Biochemist: A phenylalanine sits in a loop of our target, the tail terminator, within reach of the helices of a 73-residue minibinder. These are the sequences.

Target: MTLVPPVGPLVAARAYLLDELAARSNPLPVGASPPEGEPGSYALLSRPGSNKDVFLGHYLIRVRVFDSDVVRLERNADLLHGLLCGANHRKVHTPEGDVWITGATHHYGPADLDDPDVPLFGMQAAVFWTIGLKPNRRS

Starting binder: MSISEKIFELIRENFSKKIAEEIIKAFNYIVMQPGMSSEIKNFFLENLKEYVDYEIKDEEIREKIKDLIDELQ

Structural biologist: That is the target's F55, and the binder's second and third helices lie across the surface around it. Every structure and effect here comes from a computed model, and none is measured.

Biochemist: The first step is Y51T. The binder's Y51, in helix 3, rests on the target's M1, L3, V54 and F55. Does the edit weaken or strengthen predicted binding?

Structural biologist: It weakens it sharply, and the model finds no reliable placement for the binder. Threonine is probably too small to cover that hydrophobic patch. The starting design remains the running best.

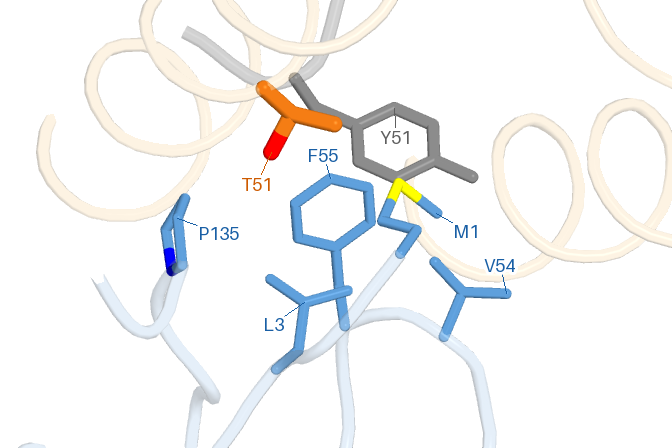
Y51T beside target M1, L3, V54 and F55, with the old side chain gray, the new one orange and target residues blue. Here and below, any dashes link polar atoms that lie close in one sampled model; a bond that most other predictions lack is treated as absent in the text.

Biochemist: The binder's K25, in helix 2, forms a salt bridge with target D53. K25F: keep or toss?

Structural biologist: Keep; predicted binding improves, making this the running best. F25 lies against target L56, and binder I19 reaches target V54, though binder Y29 loses its hydrogen bond to the backbone of target T102. Covering a leucine may be worth more here than the ion pair.

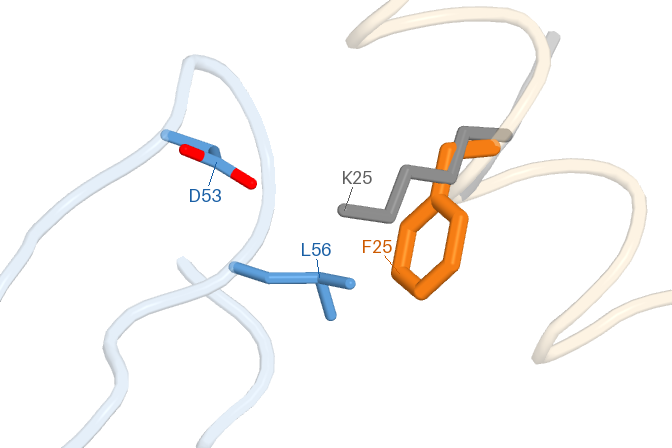
K25F with target D53 and L56.

Biochemist: Binder E50, in helix 3, touches target M1 and P135 and pairs with R137. What verdict would you give E50D?

Structural biologist: Unfavourable; predicted binding goes down, so E50 stays. Aspartate keeps the salt bridge but no longer meets M1 or P135, which suggests that length matters along with charge.

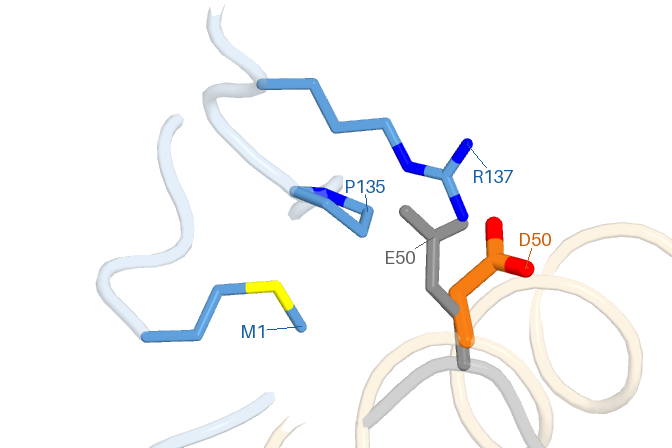
E50D with target M1, P135 and R137.

Biochemist: Binder N47, also in helix 3, hydrogen-bonds to the backbone of target L133 and leans on P135. Does N47L make a better or a worse binder?

Structural biologist: A worse one in the model, and it is dropped. Leucine contacts target F55 and P135, but its side chain cannot hydrogen-bond. The added nonpolar contact apparently doesn't repay the lost bond.

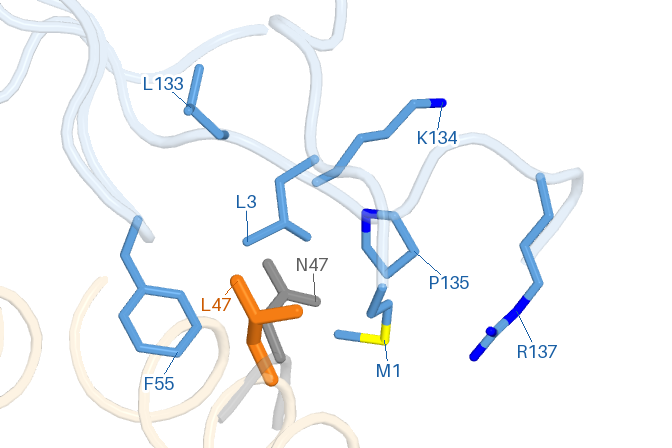
N47L with target F55, L133 and P135.

Biochemist: Does N47M, replacing that same link to target L133, enhance binding?

Structural biologist: No, it greatly reduces predicted binding, and the model cannot settle on a complex. Methionine is flexible, but it too lacks asparagine's amide, the likely anchor. N47 stays.

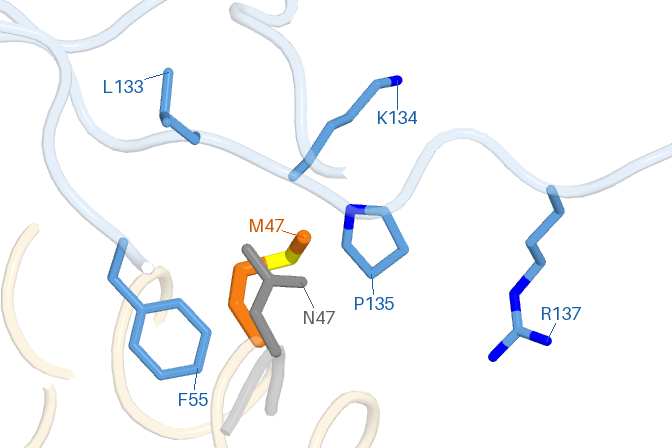
N47M with target F55, L133 and P135.

Biochemist: Next is K18E+E50D. Binder K18, in helix 2, has no consistent target contact, while E50 meets target M1, P135 and R137. Should I expect binding to stay intact or change?

Structural biologist: Expect a large change for the worse, so neither edit is kept. D50 now only grazes those residues. E50D alone does less harm, which implicates K18E in this pairing, but E18 has no lasting contact to explain why.

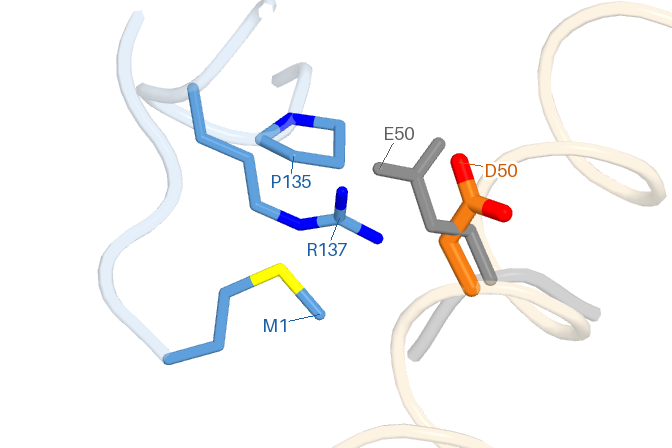
E50D with target M1, P135 and R137.

Biochemist: Binder I19 touches target V54, and N47 holds the backbone of target L133. Does I19L+N47M weaken or strengthen binding?

Structural biologist: It greatly weakens predicted binding, leaving no trustworthy arrangement, and is discarded. N47M does that by itself, so all we learn about I19L is that it offers no rescue.

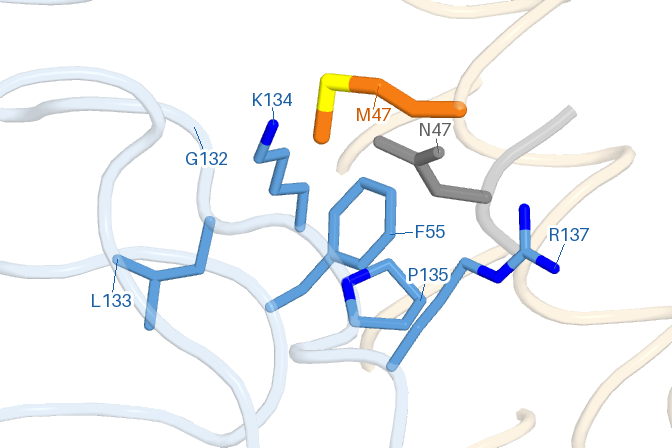
N47M with target F55, L133 and P135.

Biochemist: Binder Y51 covers target M1, L3, V54 and F55, and binder E55 hydrogen-bonds to the backbone of M1. Y51V+E55F: keep or toss?

Structural biologist: Toss; predicted binding worsens. V51 retains target L3 and F55 but loses M1 and V54. The binder's new phenylalanine lies on M1, without the hydrogen bond. Either edit could be responsible, although a cost for shrinking Y51 would agree with Y51T.

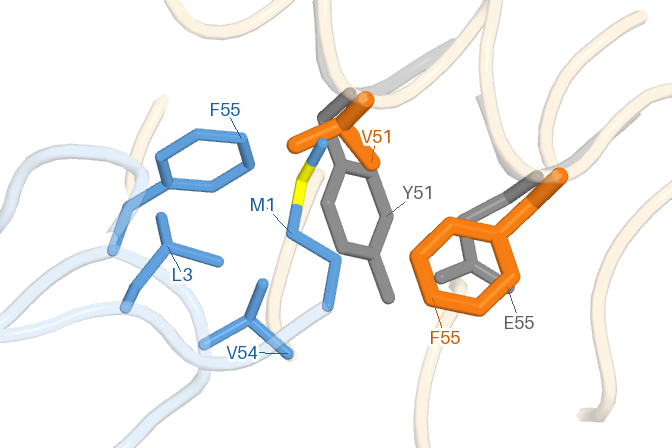
Y51V+E55F with target M1, L3, V54 and F55.

Biochemist: Binder E22, in helix 2, touches target D53 and V54 and hydrogen-bonds to the V54 backbone, with its negative charge near that of D53. Your verdict on E22A?

Structural biologist: Neutral; predicted binding is essentially flat, and the running best stands. Alanine touches only V54. Relief from charge repulsion may offset the lost hydrogen bond and packing.

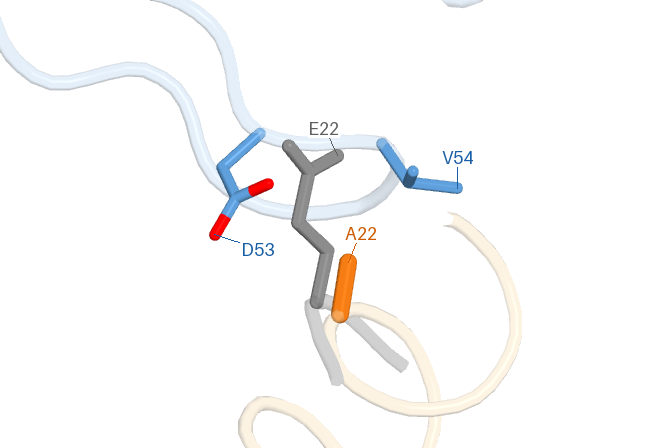
E22A with target D53 and V54.

Biochemist: Binder F25 sits on target L56, and binder Y54 on target M1. Is F25K+Y54E a better or a worse binder?

Structural biologist: Worse, by the prediction, so both aromatics stay. K25 regains its salt bridge with target D53, and E54 forms one with target R137, but the L56 and M1 contacts go. Undoing the helpful K25F could account for the decline, so Y54E cannot be judged separately.

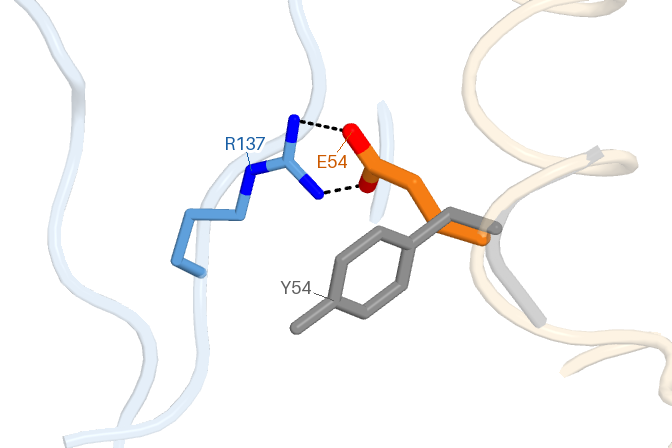
Y54E with target R137, the old binder laid onto the new pose.

Biochemist: Does N47R enhance binding, with arginine replacing the asparagine bonded to target L133?

Structural biologist: No, predicted binding falls steeply, with no dependable bound structure, and N47 is retained. Arginine can donate hydrogen bonds, but it is long and would bring positive charge near target K134 and R137. Together with leucine and methionine, it suggests this spot needs a short, polar side chain.

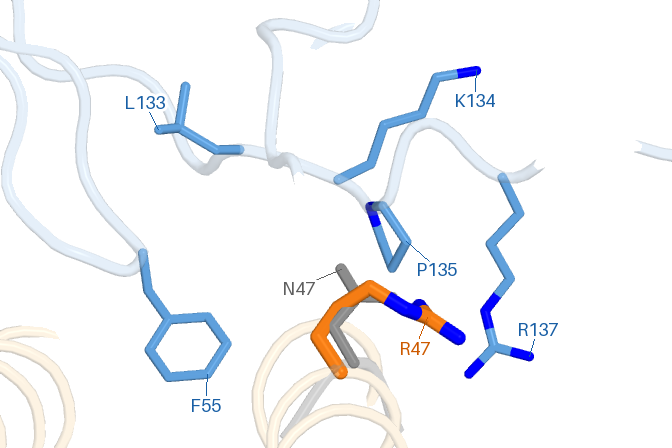
N47R with target L133, K134, P135 and R137.

Biochemist: Binder M36, in the loop between helices 2 and 3, contacts target H89 and T102, while binder E55 bonds to the backbone of target M1. Should I expect M36L+E55D to leave binding intact?

Structural biologist: The model changes it much for the worse, and the pair is rejected. L36 keeps H89 but misses T102, and D55 hardly reaches M1. Both replacements have less reach, a plausible cause, though their shares can't be separated.

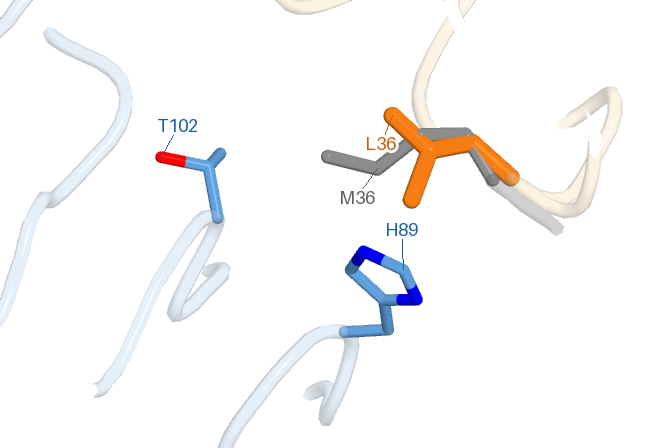
M36L with target H89 and T102.

Biochemist: Back to binder Y51, on target M1, L3, V54 and F55. Does Y51E weaken or strengthen binding?

Structural biologist: It weakens predicted binding, so tyrosine stays. Glutamate touches target M1, L3, F55 and P135 and forms a salt bridge with R137, yet it loses V54, and binder Y54 comes off M1. A carboxylate seems a poor substitute for a broad ring on this greasy surface, even with a charged partner nearby.

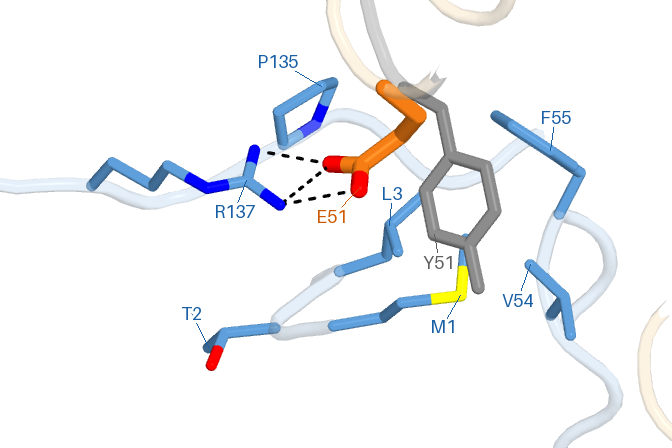
Y51E with target M1, L3, V54, F55, P135 and R137.

Biochemist: Binder F44, in helix 3, lies against target F55. F44N: keep or toss?

Structural biologist: Keep; predicted binding improves, and it joins K25F in the running best. N44 hydrogen-bonds to target T102. Helix 2 also changes partners: binder I23 meets target V54, and F25 and A26 meet target D53, while I19 and E22 leave V54. The smaller side chain may let the binder settle differently as well as supplying a polar bond.

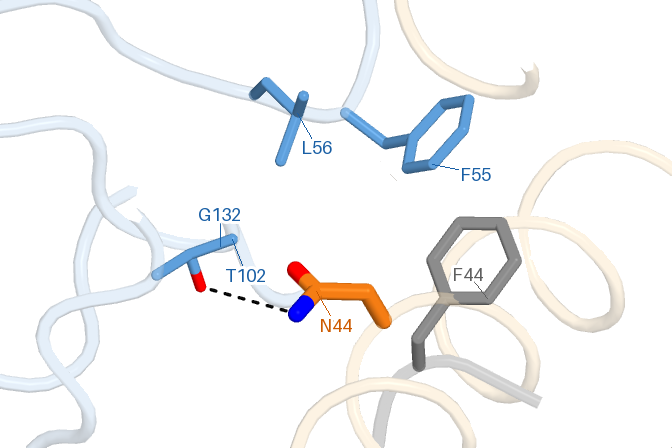
F44N with target F55, L56, T102 and G132.

Biochemist: Binder F27, in helix 2, only brushes target F55. What is your verdict on F27Y?

Structural biologist: Unfavourable; computed binding goes down, and F27 stays. Tyrosine is just as marginal at F55, and binder Y51 loses target M1. The contacts don't show why an added hydroxyl should do that.

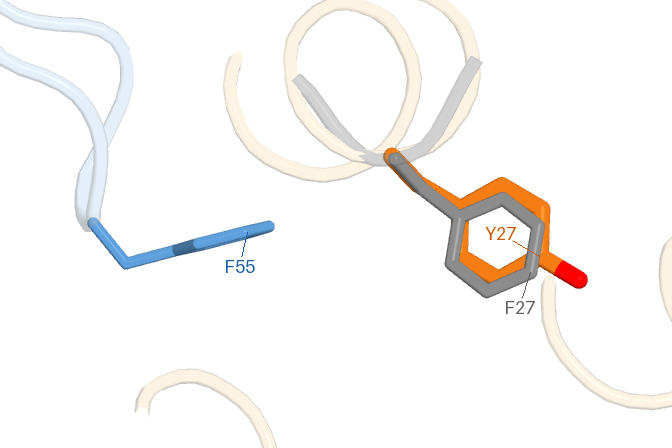
F27Y with target F55.

Biochemist: Binder A26 nestles against target D53, F55 and L56, and binder N44 bonds to target T102. Does A26V+N44M give a better or a worse binder?

Structural biologist: A much worse one in the prediction, so it is set aside. V26 touches only L56, and M44 trades the hydrogen bond for contact with target F55 and G132. Added bulk may undo the close fit, but neither edit is tested alone.

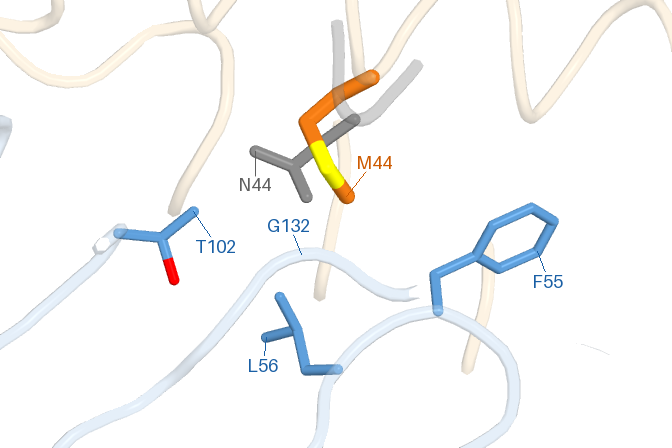
N44M with target F55, L56, T102 and G132.

Biochemist: Binder E22 still rests on the like-charged target D53, and binder I30, in helix 2, touches target F55 and L56. Does E22Q+I30V enhance binding?

Structural biologist: Yes, it enhances predicted binding and becomes the running best. Q22 keeps the D53 contact without the repulsion, while V30 keeps L56 and gives up F55. Removing the charge while preserving shape could help, but E22A makes no difference in its earlier background, and I30V may contribute. The credit belongs to the pair.

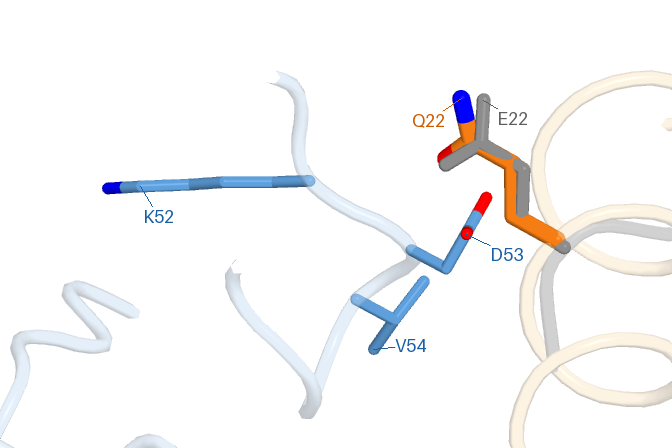
E22Q with target K52, D53 and V54.

Biochemist: Binder I40, in helix 3, contacts target H89, W100 and T102, and binder E50 touches target P135 and pairs with R137. Should I expect I40V+E50V to leave binding intact or change it?

Structural biologist: Expect it to change heavily for the worse, with no credible docking in the model, so neither is carried forward. One edit trims a hydrophobic side chain and the other removes a salt-bridge partner; either or both could be the cause.

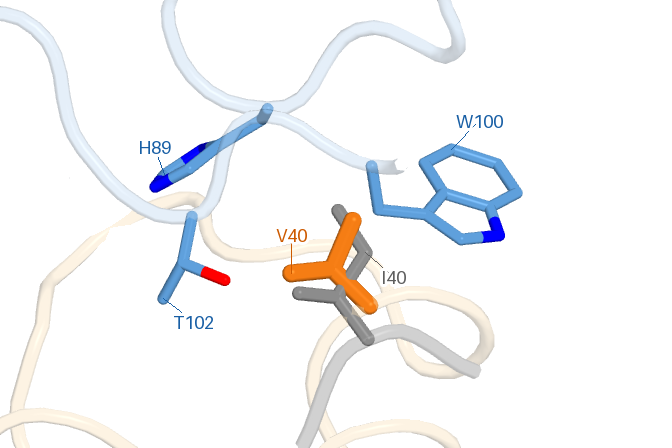
I40V with target H89, W100 and T102.

Biochemist: Which design is best overall?

Structural biologist: The one carrying E22Q+K25F+I30V+F44N. Its modelled interface is confident, and its predicted binding is far better than that of the starting design.

Final binder: MSISEKIFELIRENFSKKIAEQIIFAFNYVVMQPGMSSEIKNFNLENLKEYVDYEIKDEEIREKIKDLIDELQ

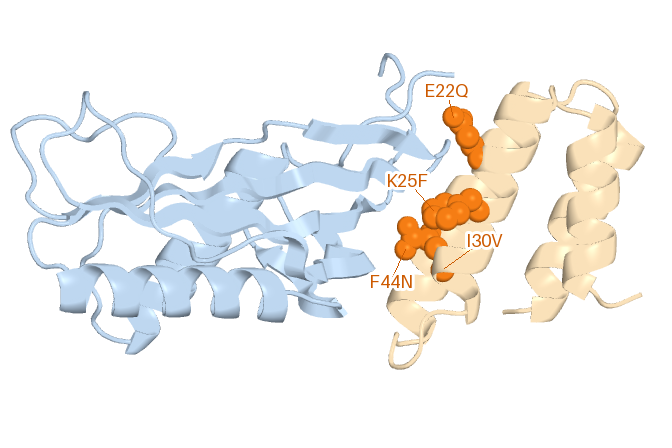
The final complex, with the target pale blue, the binder pale orange and the side chains that differ from the start as orange spheres.

Biochemist: So what does this target want from a binder?

Structural biologist: Along binder helix 3, the predictions favor a large aromatic at 51 over target M1, L3 and V54, asparagine at 47 for the backbone of target L133, and a full-length glutamate at 50 for target P135 and R137. At 44 they prefer a small polar side chain bonded to target T102 over phenylalanine.

On helix 2, they favor phenylalanine over lysine at 25, beside target D53 and L56, and neutral Q22 together with V30. Small A26, M36 and I40 near target H89 and T102, and E55 at target M1 all look worth preserving, though their evidence comes only from paired edits.

The models argue against shrinking or charging position 51, putting nonpolar or long side chains at 47, shortening E50, or adding a hydroxyl to F27. A new salt bridge or hydrophobic contact is no assurance of better predicted binding here, especially when it costs a well-placed ring or hydrogen bond.